# Antibody Fv edits against beta-alanine--pyruvate aminotransferase

Target, beta-alanine--pyruvate aminotransferase from Rhodoferax sp.: MACAAGIAALDLLEREDGPGRVRALAPFFEQAVHSLNGARHVLDIRNIGLAAGLTIAPLPGEPARRPYEIAMKCWEAGFYVRYGGDTIQLAPPFISEQAEIERLINALGDALQATD

Starting Fv (heavy chain H: and light chain L:, each numbered sequentially): VH: EVQLQQSGPELVQPGASVKISCKTSGYNFNILIMHWVKQSHGKSLEWIGGILVGTGFASYKQSFKDKATLTVDKSSSTAYMELNSLTSEDSAVYYCATRSFGYWGQGTLVTVSA VL: DILLTQSPAILSVSPGERVSFSCRASQSVSNLLHWFQQRINGSPRLLIEYASKLASGIPSRFSGSGSGTDFTLTINSVESEDIADYYCQQSKRDPTTFGSGTKLEIK

In silico complex, binder last:
Amino acid sequence: MACAAGIAALDLLEREDGPGRVRALAPFFEQAVHSLNGARHVLDIRNIGLAAGLTIAPLPGEPARRPYEIAMKCWEAGFYVRYGGDTIQLAPPFISEQAEIERLINALGDALQATD
Amino acid sequence: EVQLQQSGPELVQPGASVKISCKTSGYNFNILIMHWVKQSHGKSLEWIGGILVGTGFASYKQSFKDKATLTVDKSSSTAYMELNSLTSEDSAVYYCATRSFGYWGQGTLVTVSA
Amino acid sequence: DILLTQSPAILSVSPGERVSFSCRASQSVSNLLHWFQQRINGSPRLLIEYASKLASGIPSRFSGSGSGTDFTLTINSVESEDIADYYCQQSKRDPTTFGSGTKLEIK
Repeated sequence: MACAAGIAALDLLEREDGPGRVRALAPFFEQAVHSLNGARHVLDIRNIGLAAGLTIAPLPGEPARRPYEIAMKCWEAGFYVRYGGDTIQLAPPFISEQAEIERLINALGDALQATD
Repeated sequence: EVQLQQSGPELVQPGASVKISCKTSGYNFNILIMHWVKQSHGKSLEWIGGILVGTGFASYKQSFKDKATLTVDKSSSTAYMELNSLTSEDSAVYYCATRSFGYWGQGTLVTVSA
Repeated sequence: DILLTQSPAILSVSPGERVSFSCRASQSVSNLLHWFQQRINGSPRLLIEYASKLASGIPSRFSGSGSGTDFTLTINSVESEDIADYYCQQSKRDPTTFGSGTKLEIK
């Protein structure tokens, strides 16, 4: 299972200039995720490469509820994000293009706006 | 929902520049990615570029890198595209669009006189 | 750049007829293919996302299908307000590109 998935990912990287695409895409991802600094509930944003974490303002007495609800809304929109404690974590597939990073950011922005 | 209101039509001379505005309401402007699209008369749509409003980071189609400049003014919730060194081939309707092209401005006609 | 070729350039049908629009991509775009309507003197309007997902507020007579390189937009029963140009768009590869367009006319 893991070997087969890893082999397929390496084939795709080589056939599509994967390392070159990651180098071009990482600056865009960094800018896109930090553009959420103005979004509802977002306290802090950190990123390395194509991975990012957002700290979410907690509800009093229920610090884990908001990140969970945000993540579920993203999943309903077709985007998997991780949650834990007071954070949302993004790790889009490293073969993602700018247009699909935009759709992830749209979904996350909507989820942030829609969650009380 | 998101509404995009563009500046009015422009009639300009060759060699001049024009700056088109796209004012946004009904959504948090700072988390938008604003795209710009060219449509020459009777032709299809051509993506020019996009700008991440929150950071001001702009990306351009290669053929427009020396033609278009994208900027934003967060205080007025307005995005801008400047087209320089205009020629008759730049005569077109120009659209702003956002939310992965889910919302579009009404278009701005630019006519470059012969 | 990925070229999207739409055929035919013009479709002419009677009200109530079923009509299909074709979009062919020069290389696979998976399901990252979207459809737009543009009425005369109007702005483009998103109809279908991801090949088959109906956009908010779009009538159910519109549907989309396909994957890879061959995609179809279908209007099950054409109405007079459907007179427009129709464009496909791919988001698989930068730069995003639009198809050549198909004009729908009502007889």

All structures and binding outcomes described here are computed, not measured.

## CDR-H3 and the surrounding loops

Round 1 combines H:Arg99→Leu and L:Tyr50→Trp. The arginine forms a salt bridge with target Asp110 and rests against Asn106 (target residues carry no prefix). The tyrosine hydrogen-bonds to Glu100 and contacts Arg103. As a result of the pair, predicted affinity decreases sharply, and the starting design stays. The variant cannot be placed reliably on the target. Removing the charge opposite Asp110 is a plausible cause, though the bulkier tryptophan may contribute.

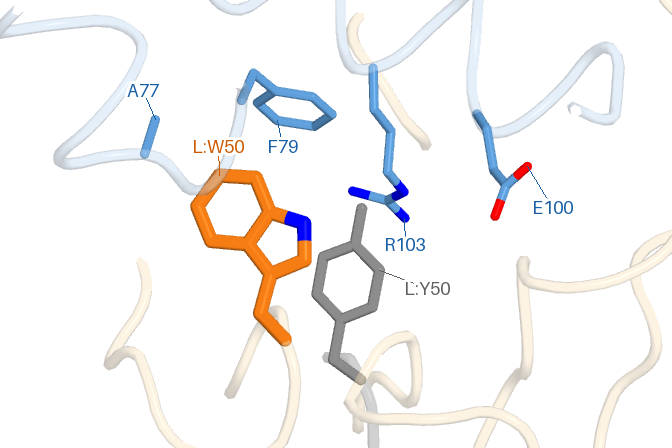
L:Tyr50→Trp beside target Ala77, Phe79, Glu100 and Arg103, with the old side chain gray, the new one orange and target residues blue. Throughout, dashed lines are the polar contacts of just the one model drawn; some don't hold up in repeat predictions, and the text doesn't count them.

Round 2 makes H:Gly54→Leu, where glycine grazes Ser35, and L:Ser91→Thr, where serine hydrogen-bonds to Glu100. Placed in the best design so far, these edits shift predicted binding unfavorably and are dropped. Leucine lies against Ser35, and threonine keeps the bond while reaching Ala99. However, the Fv moves, gaining some contacts but losing the hydrogen bond from H:Tyr27 to Asp110. The added bulk may force a poorer overall fit.

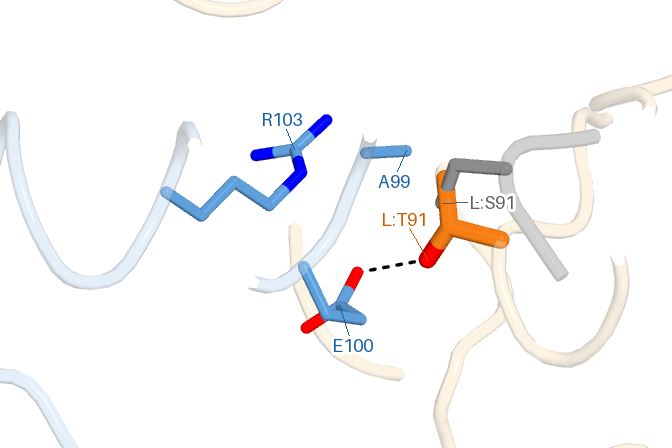
L:Ser91→Thr beside target Ala99, Glu100 and Arg103.

Round 3 pairs H:Phe57→Ile, at a ring touching Phe28 and Gln31, with H:Arg99→Ile, at the partner of Asp110. Modelled binding deteriorates greatly versus the best design so far, and neither edit is kept. Again no dependable pose emerges. Both such variants lack H:Arg99, which suggests that its salt bridge matters, although neither isolates it.

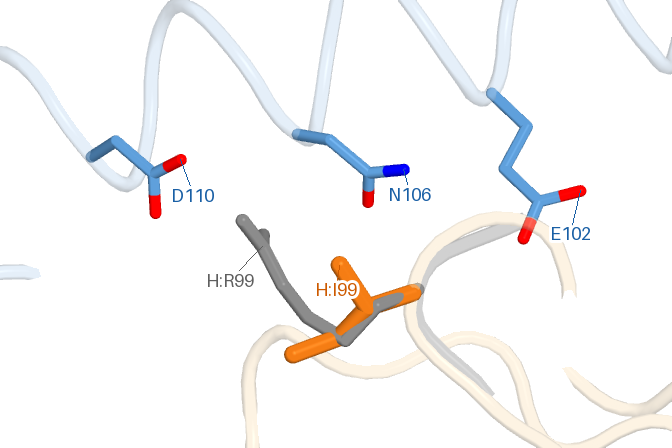
H:Arg99→Ile, laid onto the earlier design's pose, with target Glu102, Asn106 and Asp110.

## Heavy-chain positions around target Phe28

Round 4 introduces H:Leu52→Ile, H:Ser100→Ala and L:Lys92→Asn. The leucine covers Phe28, Gln31 and Ala32, and the lysine only brushes Glu97. The serine touches Arg103 and hydrogen-bonds to Asn106 and, through its backbone, to Glu102. As a result of these edits, predicted affinity increases, and all are carried forward.

Their contacts stay the same apart from the lost Asn106 bond, while L:Asp94 gains a hydrogen bond to the Gln98 backbone. Isoleucine may fit the helix surface better, but the contacts do not clearly explain the gain.

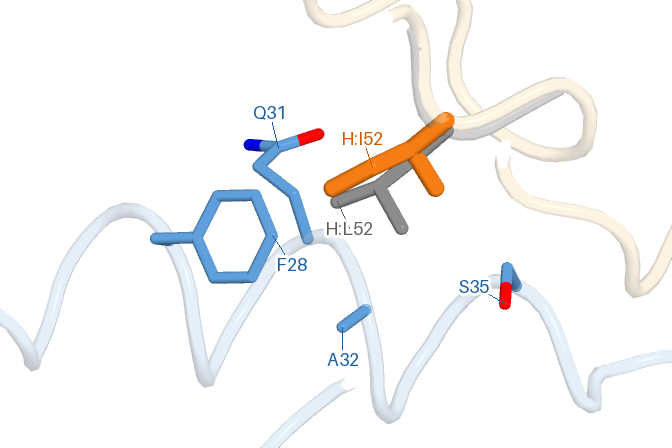
H:Leu52→Ile beside target Phe28, Gln31, Ala32 and Ser35.

Round 5 tests H:Ile33→Phe, H:Gly56→Glu and H:Gly102→Ala. The isoleucine touches only Glu102, and neither glycine has a lasting target contact. Added to the best design so far, the edits shift computed binding favorably and are retained.

The new ring spans Phe28, Ala32, Glu102 and Ile105, while the other edited residues remain out of contact. H:Thr55 adds a hydrogen bond to the Gln31 backbone, and L:Tyr50 settles against Glu100. Burial of a largely nonpolar patch between target helices is the likeliest explanation, though the ring is not tested alone.

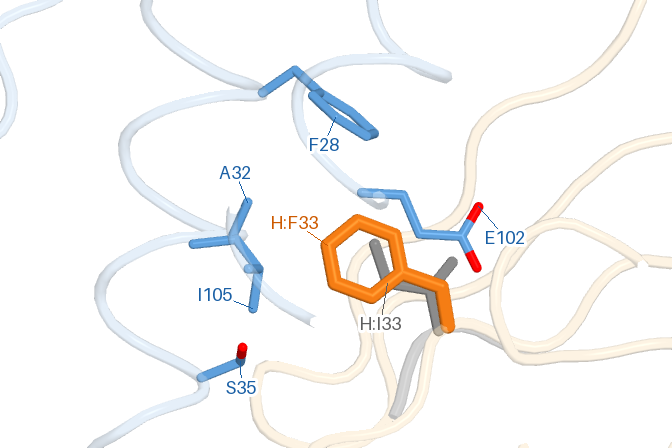
H:Ile33→Phe with target Phe28, Ala32, Ser35, Glu102 and Ile105.

Round 6 makes H:Val53→Ser and H:Ala58→Pro, at CDR-H2 positions with no consistent target contact. Predicted binding improves over the best design so far, and both edits are adopted. Neither new residue engages the target, but H:Ser59 now hydrogen-bonds to Gln98 and L:Arg93 forms a salt bridge with Glu16. The effect is presumably indirect, perhaps through proline restricting the loop's backbone.

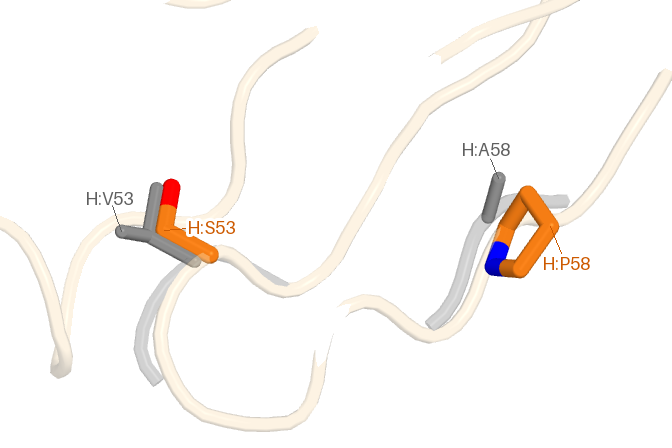
H:Val53→Ser and H:Ala58→Pro, with no target residue near enough to draw.

Round 7 combines H:Phe57→Asn, H:Ser59→Tyr and L:Leu32→Lys. The phenylalanine lies across Pro27, Phe28 and Gln31, the serine bonds to Gln98, and the leucine touches Glu100. With these edits predicted affinity roughly holds, and they are not adopted.

Asparagine keeps only Gln31, but tyrosine rests against Phe28 and Gln98, and lysine still meets Glu100. L:His34 and L:Ser91 gain hydrogen bonds to Arg103. The new ring at H:59 may compensate for the one removed from H:57.

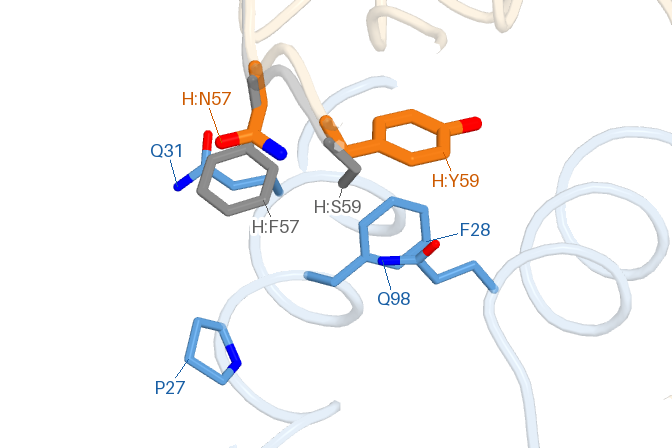
H:Phe57→Asn and H:Ser59→Tyr with target Pro27, Phe28, Gln31 and Gln98.

Round 8 tries H:Phe33→Val, L:Tyr50→Arg and L:Asp94→Asn. The phenylalanine covers the Phe28–Ile105 patch, the tyrosine engages Glu100 and Arg103, and the aspartate bonds to the Gln98 backbone beside the like-charged Glu97. As a result of the edits, expected affinity decreases, so they are discarded.

Valine reaches only Glu102, and asparagine only Glu97. Arginine puts a positive charge next to Arg103, and Glu100 loses its bonds to L:50 and L:Ser91. Reduced packing and charge repulsion could both contribute.

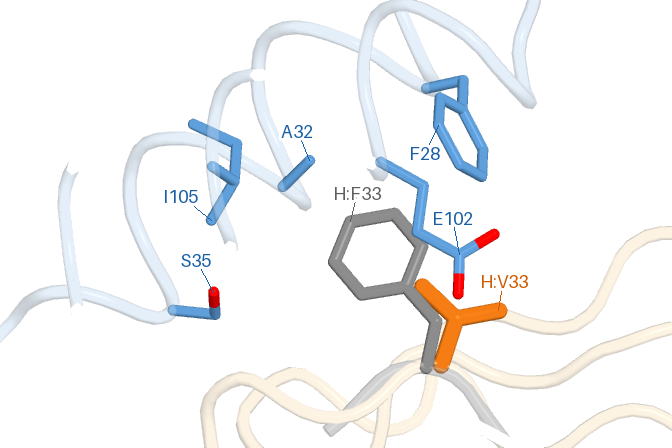
H:Phe33→Val with target Phe28, Ala32, Glu102 and Ile105.

Round 9 applies H:Asn30→Thr, H:Phe33→Ala and L:Ala51→Thr. The asparagine skims Ser35, the ring covers the nonpolar patch, and L:Ala51 has no regular contact. In the best design so far, these edits shift predicted binding very unfavorably and are rejected. H:Ala33 retains only Glu102, while both threonines leave contacts as they were, so uncovering Phe28, Ala32 and Ile105 is the probable cost.

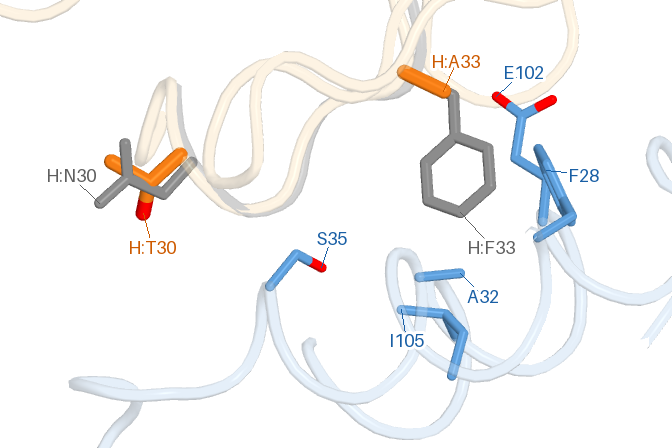
H:Phe33→Ala and H:Asn30→Thr with target Phe28, Ala32, Ser35, Glu102 and Ile105.

## CDR-L3 and the target's charged surface

Round 10 makes L:Ser91→Tyr and L:Arg93→Asn. The serine bonds to Glu100, and the arginine pairs with Glu16 while lying near the like-charged Arg21. Modelled binding holds about steady versus the best design so far, which stays unchanged.

Tyrosine contacts Ala99 and hydrogen-bonds to Glu102 and, by its backbone, to Arg103. Asparagine merely grazes Glu97. The new bonds may offset the loss of the Glu16 salt bridge and of the light chain's bonds to Glu100.

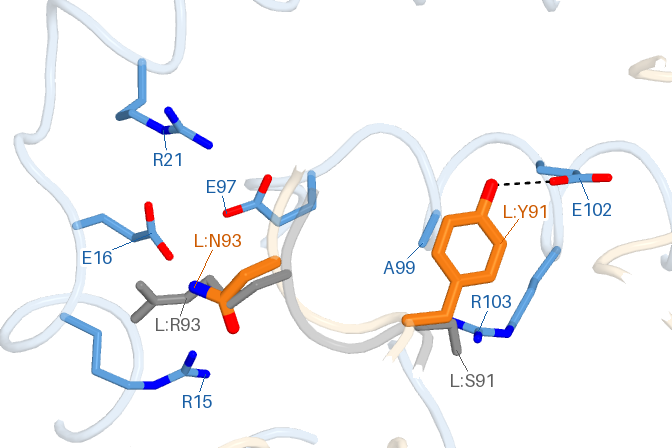
L:Ser91→Tyr and L:Arg93→Asn with target Glu16, Arg21, Glu97, Ala99, Glu102 and Arg103.

Round 11 combines H:Phe33→Gly, L:Ser91→Thr and L:Asn92→Tyr. The old residues respectively cover the nonpolar patch, bond to Glu100, and lightly touch Ile95 and Glu97. As a result of the combination, computed affinity falls steeply, and it is set aside. No reliable pose is available to explain this, but the result agrees with the earlier losses in variants lacking H:Phe33 or carrying L:Thr91.

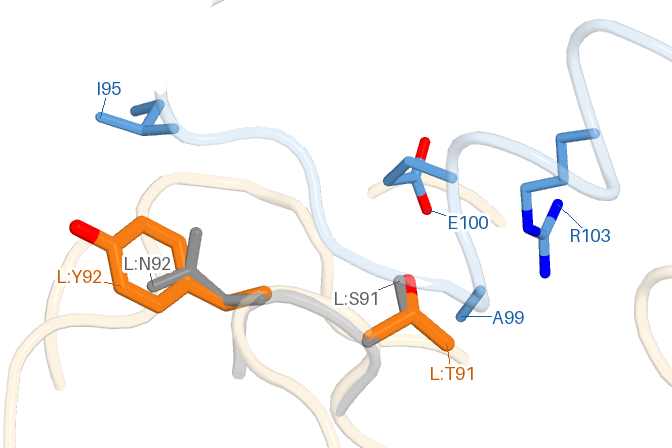
L:Ser91→Thr and L:Asn92→Tyr, laid onto the earlier design's pose, with target Ile95, Ala99, Glu100 and Arg103.

Round 12 tests H:Tyr27→Ile, L:Glu49→Lys and L:Arg93→Ile. The tyrosine hydrogen-bonds to Asp110, the framework glutamate pairs with Arg103, and the arginine pairs with Glu16. Introduced into the best design so far, the edits shift predicted binding unfavorably and are not kept.

All those interactions vanish, leaving lysine at the fringe of Arg103. Since round 10 tolerates losing the Glu16 bridge, the charge reversal or the missing Asp110 bond may matter more.

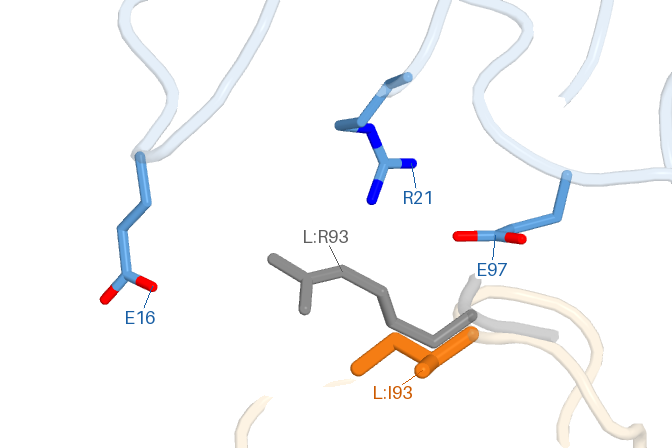
L:Arg93→Ile with target Glu16, Arg21 and Glu97.

## CDR-H2 beside target Pro27 and Gln31

Round 13 makes H:Phe57→Leu, H:Ser59→Pro and L:Leu32→Tyr. The ring covers Pro27, Phe28 and Gln31, the serine bonds to Gln98, and the leucine meets Glu100. Predicted binding deteriorates markedly versus the best design so far, and the edits are dropped.

H:Leu57 hardly reaches Gln31, H:Thr55 loses His34 and its bond to the Gln31 backbone, and H:Tyr27 releases Asp110. L:Tyr32 still meets Glu100. Proline touches Phe28 and Gln98, as tyrosine does in round 7, but apparently cannot stand in for an aromatic ring.

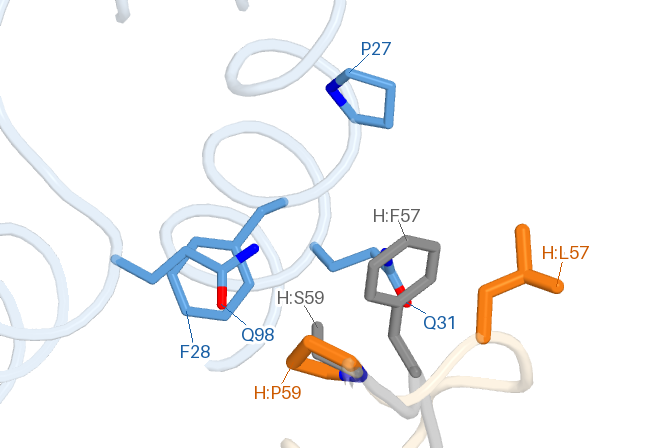
H:Phe57→Leu and H:Ser59→Pro with target Pro27, Phe28, Gln31 and Gln98.

Round 14 replaces the same ring through H:Phe57→Gln, while L:Tyr50→Phe and L:Ser91→Asn change residues that hydrogen-bond to Glu100. As a result, expected affinity decreases greatly, and none is retained. Glutamine contacts only Gln31, phenylalanine only Arg103, and asparagine only Ala99. The Glu16 salt bridge also disappears. Losing the Glu100 bonds along with the aromatic packing probably weakens the hold of both chains at once.

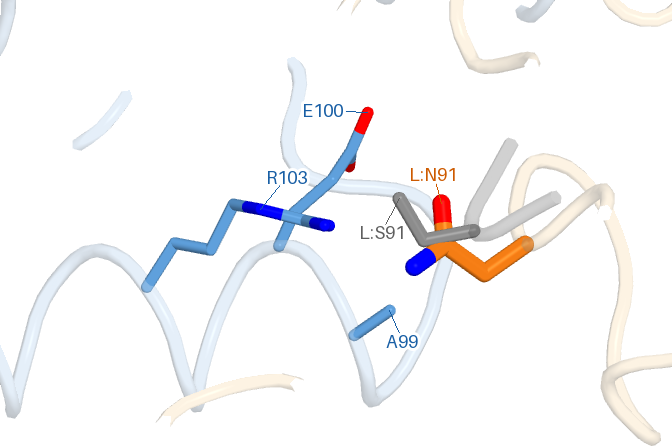
L:Ser91→Asn with target Ala99, Glu100 and Arg103.

Round 15 pairs H:Asn30→Asp, at a marginal contact with Ser35, with H:Phe57→Gly, at the ring over Pro27, Phe28 and Gln31. Placed in the best design so far, the pair shifts modelled binding very unfavorably and is rejected. Aspartate makes no stable contact, and glycine scarcely meets Gln31. H:Thr55 and H:Tyr27 lose the same contacts as in round 13, suggesting that the ring helps seat the heavy chain.

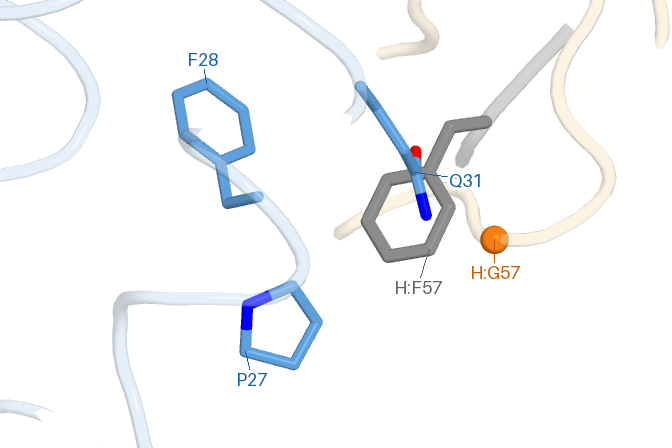
H:Phe57→Gly with target Pro27, Phe28 and Gln31.

## The whole interface

The best design overall comes from round 6 and carries H:Ile33→Phe, H:Leu52→Ile, H:Val53→Ser, H:Gly56→Glu, H:Ala58→Pro, H:Ser100→Ala, H:Gly102→Ala and L:Lys92→Asn. It is predicted to bind far better than the start, with a confidently modelled interface.

Final Fv: VH: EVQLQQSGPELVQPGASVKISCKTSGYNFNILFMHWVKQSHGKSLEWIGGIISGTEFPSYKQSFKDKATLTVDKSSSTAYMELNSLTSEDSAVYYCATRAFAYWGQGTLVTVSA VL: DILLTQSPAILSVSPGERVSFSCRASQSVSNLLHWFQQRINGSPRLLIEYASKLASGIPSRFSGSGSGTDFTLTINSVESEDIADYYCQQSNRDPTTFGSGTKLEIK

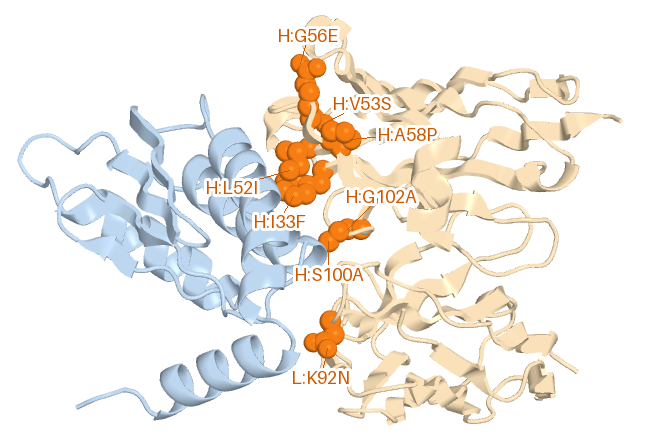
The final complex, with the target pale blue, the binder pale orange and side chains that differ from the start as orange spheres.

The predictions favor hydrophobic cover around target Phe28: phenylalanine at H:33 reaching Ala32 and Ile105, an aliphatic residue at H:52, and phenylalanine at H:57, with H:Thr55 bonding to Gln31. They disfavor small residues at H:33, and the only variant that tolerates losing the H:57 ring has tyrosine at H:59.

On the charged helix, they favor complementary partners: H:Arg99 and H:Tyr27 for Asp110, H:His35 for Glu102, L:Glu49 for Arg103, and hydroxyls at L:50 and L:91 for Glu100 unless other bonds compensate. Because edits always come in groups, these preferences are inferences. On that basis, the predictions argue against aliphatic replacements for H:Arg99 and against positive charges at L:49 or L:50, beside Arg103.